Student: The target is a RelE/ParE family toxin from a type II toxin-antitoxin system of Maricaulis: MSRPLVQQKAADADLLAAVDYYVLEAGEPVALRFVEAFGAACNHIAEWPETGSSRFGADLGLPGLRHWRIEGFPYAVFYIAHADQIDIWRVLHLGSDIPAWMIDP

The starting nanobody, numbered sequentially, is: QVQLQESGGGLVQAGGSLRLSCAASGTISNILLMGWYRQAPGKEREFVATILLGGSTNYADSVKGRFTISRDNAKNTVYLQMNSLKPEDTAVYYCAVRLLSRLWEGYWGQGTQVTVSS

The predicted pose of the binder on its target:
């Protein structure tokens, strides 16, 4: 049985901002597809938490941080898998302010 | 942890109107998505209408112009105003919600019967 997902308040804010953006810029059907794709990403994380990229964890001072891309959208779910739960920390646009050293190890 | 209670179904003649309501109770954070689905006997459940927290709506083509979805966020309640009802609208109508903090899970009501006689 997979560990429960626990979503942080910052991730709530990220999701609402993304949904509002897609409603305004692309219409409700696209926003709903984003919600579905986010849900699918979360289901994947719950089942296969070790498959997310750990690329940024040490550099951000967050050991255990992983991320998984939201299929069809330029967003990823950032999470930390604990022994008893998986924390969904953020939902960030992949083109956002990621430090340059994180692009070129 | 979230319970949904539908009401407002019943028997109505073709051309008539009904208003469905669905109240959510329990451990509730912001509800991002509320919606109505329906299932006629022997058919798959089908989408009817959804409404997002910000008020944006989406409708199945078969109900556009006849049905109006709305929500009262203070009461965690979604409504479906059904006008110009047709016999093919006959189905069990289900309320569904997704919480902003748990979008990977959907919550469903038990359904309310709508029967449209010709």
């Amino acid at each position: 049985m997979s560990r429960p997902l626990v979503q942080q308040k910052a991730a709530d804010a990220d999701l609402l901002a993304a949904v509002d953006y897609y409603v305004l810029e692309a219409g409700e059907p696209v926003a709903l597809r984003f919600v579905e794709a986010f849900g699918a990403a979360c289901n994947h994380i719950a089942e296969w938490p070790e498959t997310g990229s750990s690329r940024f964890g040490a550099d951000l001072g967050l050991p255990g941080l992983r991320h998984w891309r939201i299929e069809g959208f330029p967003y990823a779910v950032f999470y930390i898998a604990h022994a008893d739960q998986i924390d969904i920390w953020r939902v960030l646009h992949l083109g956002s302010d990621i430090p340059a050293w994180m692009i070129d190890p | 942890q979230v319970q949904l209670q539908e009401s407002g179904g019943g028997l109505v003649q073709a051309g008539g109107s009904l208003r469905l309501s669905c109240a959510a109770s329990g451990t509730i954070s912001n509800i991002l998505l509320m919606g109505w689905y329906r299932q006629a006997p022997g058919k798959e459940r089908e989408f009817v209408a959804t409404i997002l927290l910000g008020g944006s709506t989406n409708y199945a083509d078969s109900v556009k112009g006849r049905f109006t979805i709305s929500r009262d966020n203070a009461k965690n309640t979604v409504y479906l105003q059904m006008n110009s009802l047709k016999p093919e609208d006959t189905a069990v109508y289900y309320c569904a919600v997704r919480l902003l903090s748990r979008l990977w899970e959907g919550y469903w009501g038990q359904g309310t019967q709508v029967t449209v006689s010709s």

Tutor: Every structure and binding outcome here is predicted by computation, and none is measured.

Student: The nanobody's T50, in CDR2, only grazes target E28 and L32. What does T50H do?

Tutor: The prediction is about level, so the starting design remains the incumbent. Histidine rests against both residues, but contacts elsewhere disappear, including binder T57's backbone hydrogen bond to E28. Gains and losses may cancel.

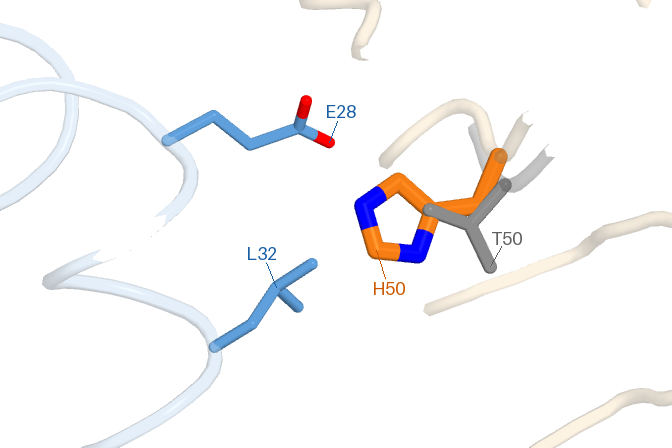
T50H beside target E28 and L32, with the old side chain gray, the new one orange and the target's residues blue. The close-ups each come from a single predicted structure, whose polar contacts are dashed; the description keeps to bonds found in a majority of the models.

Student: N58, also in CDR2, lies against target E28 and L32 and makes a backbone hydrogen bond with E28. What about N58Y?

Tutor: The calculation strongly disfavors it and finds no reliable pose. The ring may be too bulky for this spot on the helix.

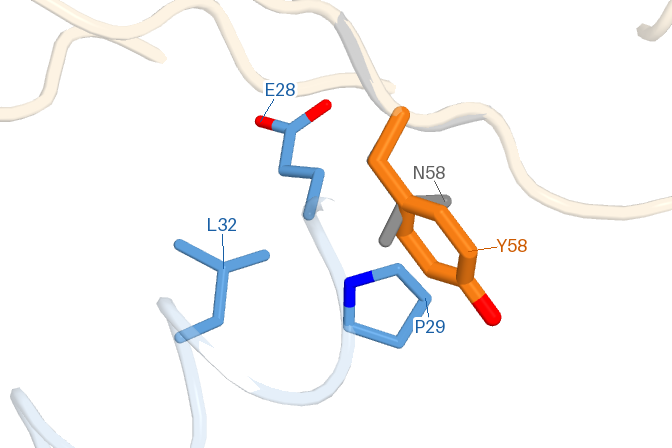
N58Y laid onto the earlier pose, with target E28, P29 and L32.

Student: Binder L33 touches target L32, while L100 in CDR3 touches target D12 and forms a backbone hydrogen bond with Q7. How do L33I and L100W fare together?

Tutor: They come out far behind, with no dependable placement. Either isoleucine's branching or tryptophan's size could be responsible.

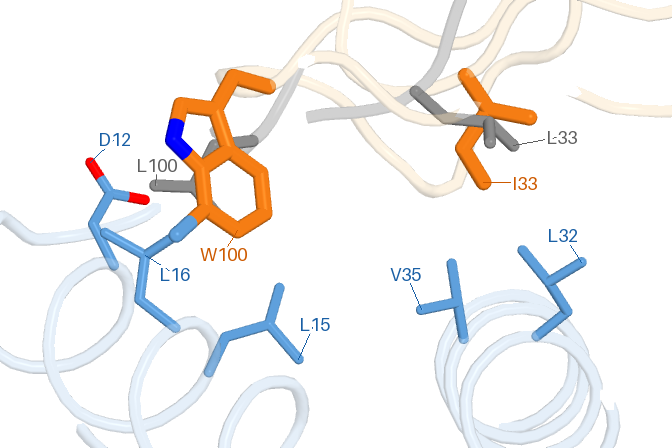
L100W and L33I with target D12, L15, L16, L32 and V35.

Student: Back to N58 and its contacts with target E28 and L32: what about N58V?

Tutor: That comes out ahead in the prediction and becomes the incumbent. Valine keeps both packing contacts, though the backbone hydrogen bonds from positions 57 and 58 to E28 go. Binder T50 now meets target L32, and the binder's own L32 meets target V35. Nonpolar packing here seems to outweigh those bonds.

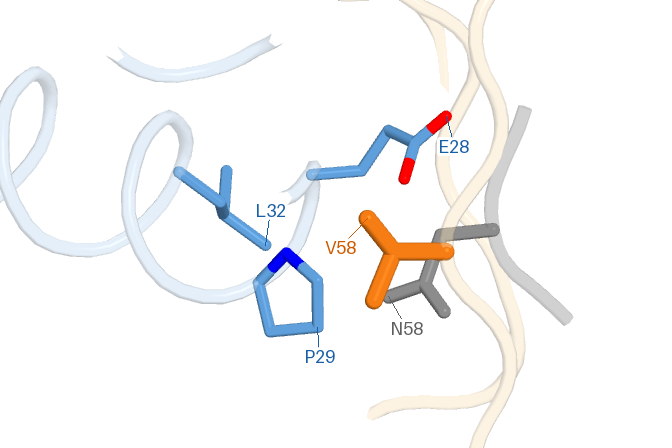
N58V with target E28, P29 and L32.

Student: S56 in CDR2 now rests on target E28. What happens with S56T?

Tutor: The variant falls far behind. Threonine hydrogen-bonds to target D20 and touches L24, but the nanobody has shifted, pulling its L33 and T50 off target L32. The new bond apparently cannot pay for the lost packing.

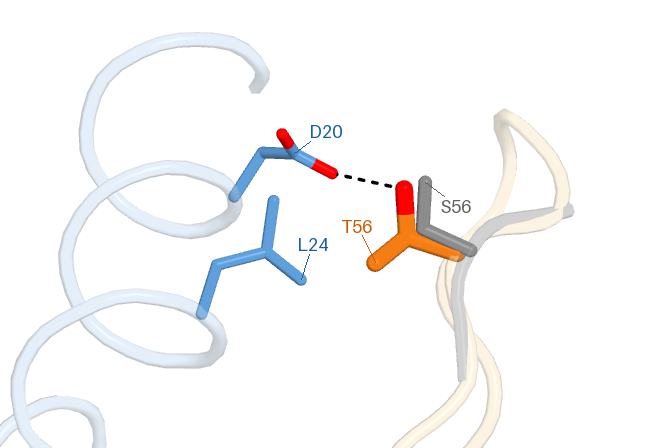
S56T with target D20 and L24, the old binder laid onto the new pose.

Student: The incumbent's L100 sits against target D12, L15 and L16, keeping its backbone bond to Q7. What of L100G?

Tutor: It is heavily disfavored, and no trustworthy pose emerges. Glycine removes the side chain covering the target's leucines and may also loosen the loop.

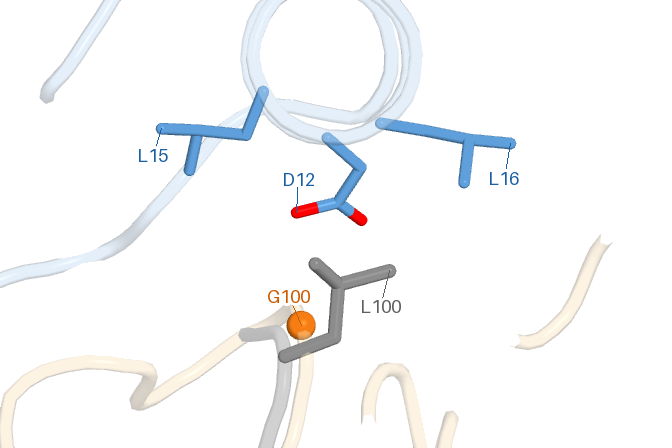
L100G with target D12, L15 and L16.

Student: And L100T, at that same patch?

Tutor: Again far behind, without a settled pose. Threonine is probably too short and polar to replace leucine there.

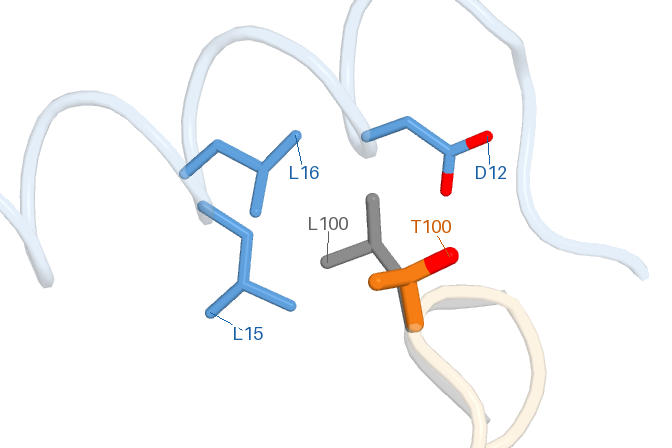
L100T with target D12, L15 and L16.

Student: Near L100, CDR3's L103 contacts target V35 and F38. What about L100E with L103F?

Tutor: The calculation strongly disfavors the pair and cannot place it reliably. Glutamate would bring negative charge beside target D12, and phenylalanine might crowd F38, but their effects cannot be separated.

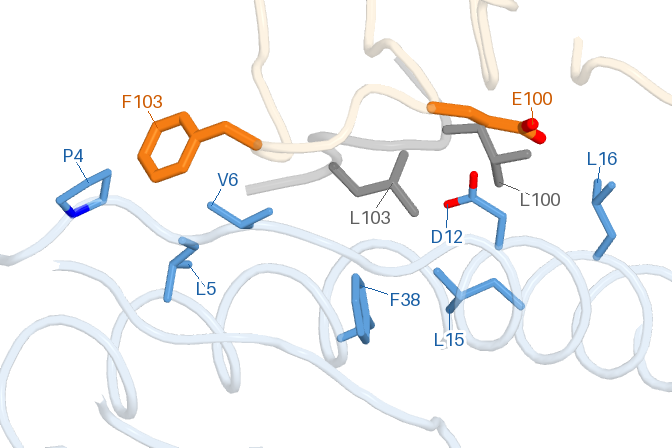
L103F and L100E laid onto the earlier pose, with target L5, D12, L15, L16 and F38.

Student: V58 touches target E28 and L32, whereas L99 in CDR3 has no consistent contact. How does V58S with L99D do?

Tutor: It trails by a wide margin. Serine restores the backbone bond to E28, but positions 58 and 50 both lose target L32. That suggests the packing matters more, although D99, still without a steady contact, could be disturbing its loop.

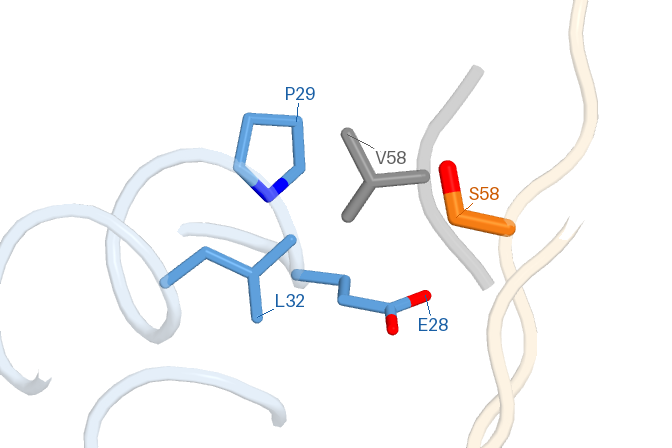
V58S with target E28, P29 and L32.

Student: Suppose V58, on those same two residues, changes along with CDR3's R102, which just brushes target L5: V58M and R102Y?

Tutor: This variant lands far behind, with no credible pose. There are no contacts to explain why, and neither substitution can be singled out.

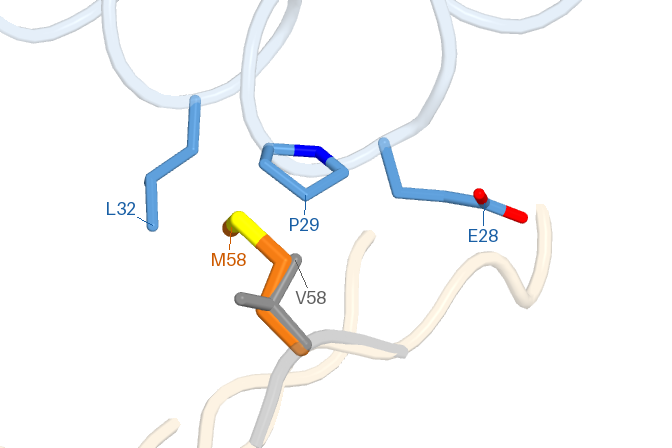
V58M laid onto the earlier pose, with target E28, P29 and L32.

Student: W104 in CDR3 spans target L5, Q7 and I88 on the strands and C42 on a helix. What does W104I do?

Tutor: It is strongly disfavored, leaving the pose uncertain. Isoleucine is hydrophobic, but presumably cannot bridge those elements as a broad, flat ring does.

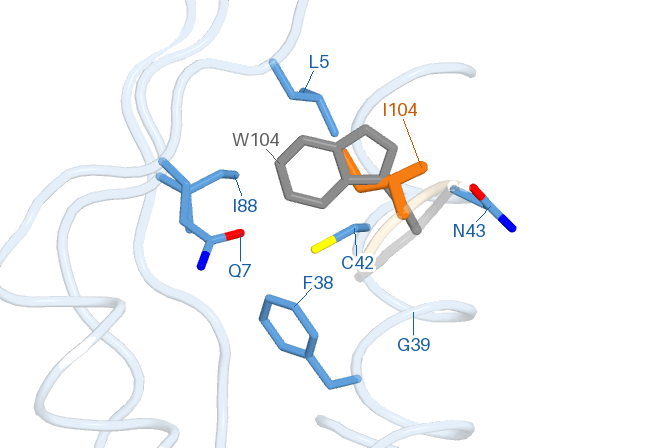
W104I with target L5, Q7, F38, C42 and I88.

Student: L52 in CDR2 makes only glancing contact with target V19 and V23. And L52I?

Tutor: That comes out behind. Isoleucine packs against target D20 and V23, but the pose moves, and binder L33 and T50 leave target L32. As with S56T, closer contact near D20 seems to cost packing elsewhere.

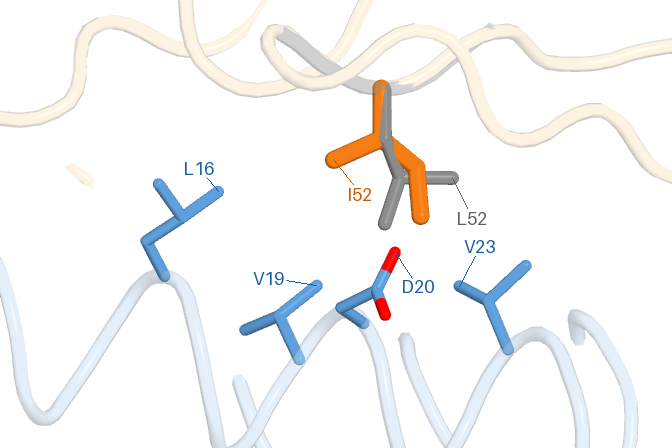
L52I with target L16, V19, D20 and V23, the old binder laid onto the new pose.

Student: The binder's L32, in CDR1, touches target V35. What if L32V is combined with L52N, at that lightly touching position?

Tutor: The prediction puts them far behind and offers no firm pose. Both reduce nonpolar surface facing the target's helices, which may be the cause, though their shares are unknown.

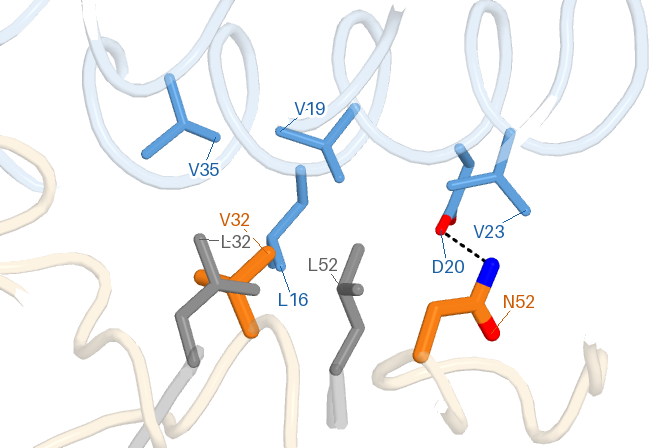
Binder L32V and L52N with target L16, V19, D20, V23 and V35.

Student: Returning to L100, against target D12, L15 and L16, how about L100F?

Tutor: It too is heavily disfavored, with no reliable placement. Since both smaller residues and an aromatic one fall behind, the site appears to need leucine's shape as well as its hydrophobicity.

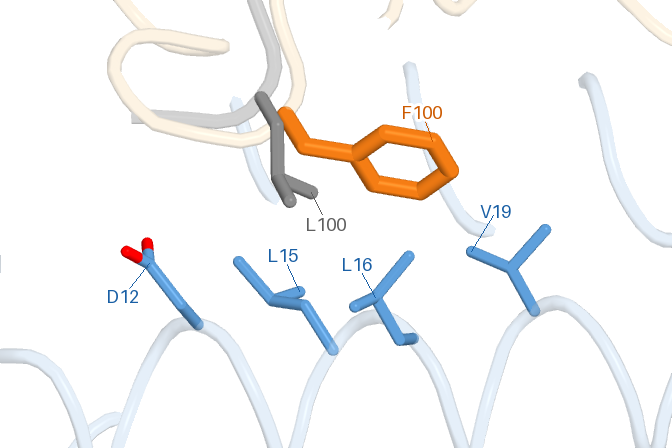
L100F with target D12, L15, L16 and V19.

Student: T50 now lies against target L32. What follows from T50D?

Tutor: The calculation is essentially indifferent, and the incumbent stays. Aspartate scarcely reaches target L32, but binder L52 takes up that contact. With histidine also neutral, position 50 looks tolerant.

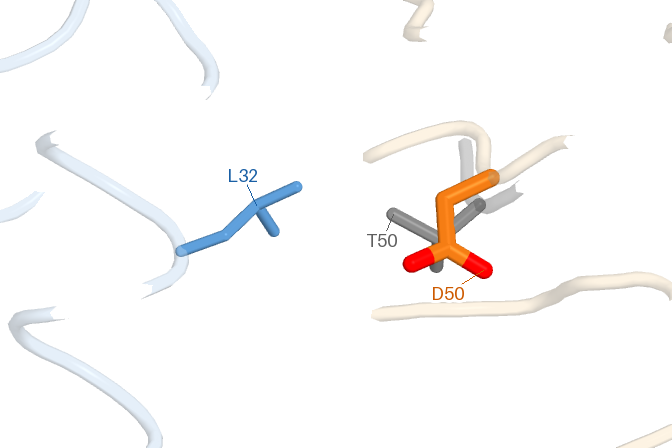
T50D with target L32.

Student: What about W104H, where tryptophan covers target L5, Q7, C42 and I88?

Tutor: It comes out behind, though less severely than isoleucine. Histidine holds L5 and C42 but loses Q7 and I88, while binder L103 gains a backbone bond to Q7 and contact with L15. A smaller flat ring seems to do part of tryptophan's job.

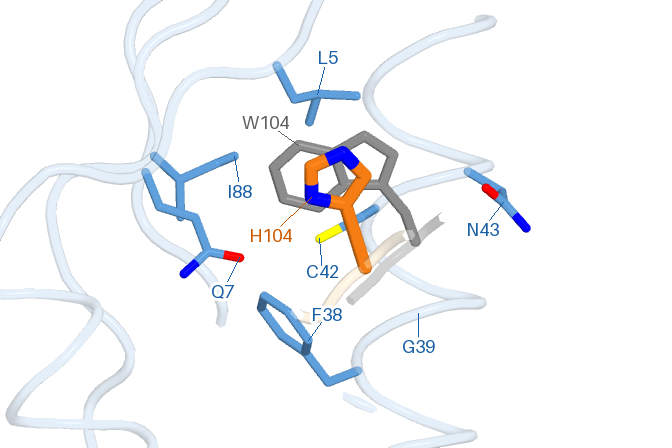
W104H with target L5, Q7, C42 and I88.

Student: Neither G54 in CDR2 nor R98 in CDR3 touches the target consistently. How do G54N and R98K fare together?

Tutor: They are favored, and both enter the incumbent. N54 hydrogen-bonds to target D20, while K98 makes no steady contact. Binder L103 gains target L15, and binder L32 lets go of V35. The new bond is a plausible reason, but an indirect effect of lysine cannot be excluded.

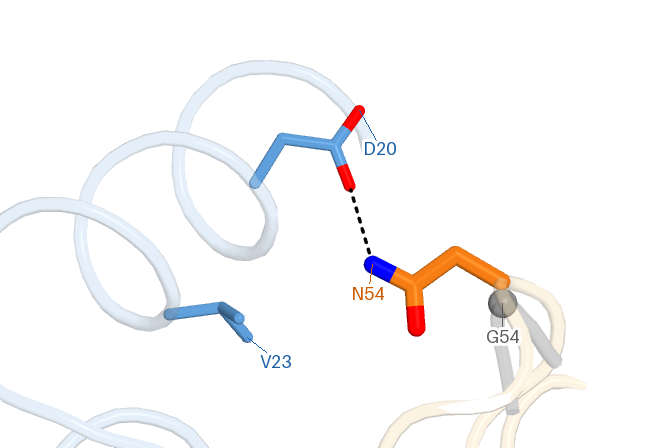
G54N with target D20 and V23.

Student: V58 still rests on target E28 and L32. What does V58L do?

Tutor: It comes out ahead and is carried forward. Leucine keeps target L32 and trades E28 for P29. Its extra reach probably lets it sit between two nonpolar partners.

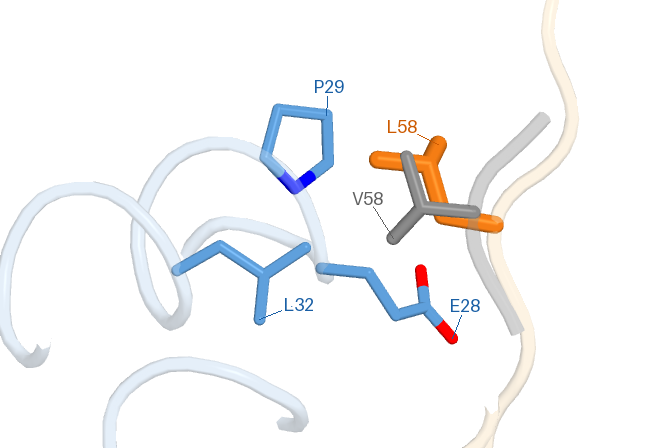
V58L with target E28, P29 and L32.

Student: N54 bonds to target D20, and S101 in CDR3 only skims target Q7 and D12. What about N54F with S101R?

Tutor: The calculation disfavors the pair. Arginine forms a salt bridge with target D12 and touches K9, but phenylalanine loses the D20 bond and hardly reaches L16. The bridge may not compensate for that loss, though arginine's own effect is unresolved.

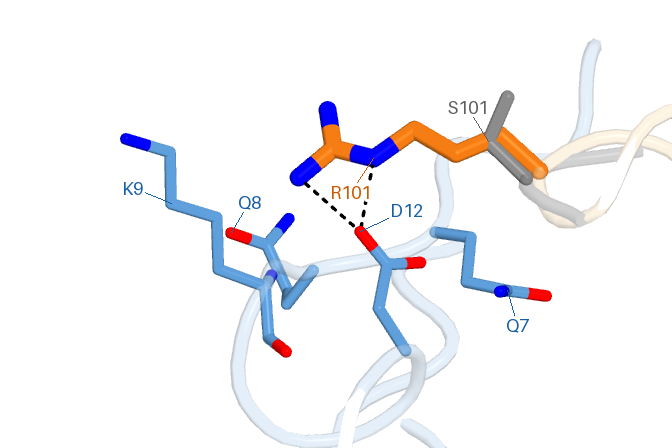
S101R with target Q7, Q8, K9 and D12.

Student: Which design is best overall?

Tutor: The one carrying G54N, N58L and R98K, which comes out far ahead of the start, with a confidently predicted interface: QVQLQESGGGLVQAGGSLRLSCAASGTISNILLMGWYRQAPGKEREFVATILLNGSTLYADSVKGRFTISRDNAKNTVYLQMNSLKPEDTAVYYCAVKLLSRLWEGYWGQGTQVTVSS

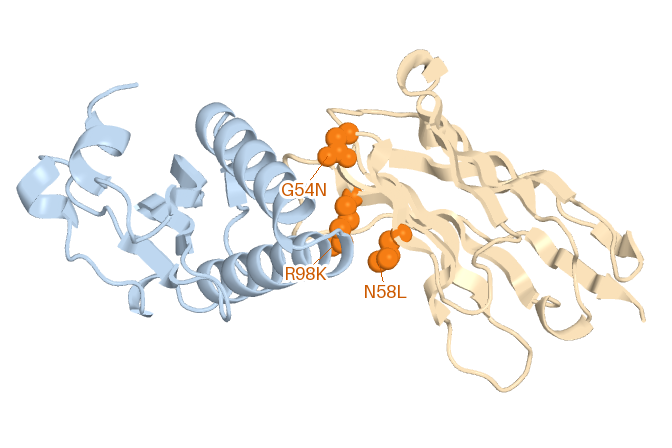
The whole final complex, with the target pale blue, the binder pale orange and side chains that differ from the start as orange spheres.

Student: So what does this target want from a binder?

Tutor: The predictions favor two hydrophobic contact regions. In CDR3, they favor leucine at 100, against target D12 and L16 with a backbone bond to Q7, and tryptophan's broad ring at 104, across L5, Q7, G39, C42 and I88. Between them, L103 covers target L15, V35 and F38, though it is never varied alone.

The other region centers on target L32, met by binder L33, T50 and position 58, where a branched aliphatic side chain is preferred, leucine most of all. Position 50 tolerates polar alternatives. Nearby, the favored design keeps serine at 56 and leucine at 52, and has an asparagine at 54 whose bond to target D20 probably helps.

The calculations argue against shrinking position 104, making position 100 smaller or aromatic, placing tyrosine at 58, and adding beta branching at 52 or 56. An extra hydrogen bond looks useful only when the hydrophobic packing stays in place.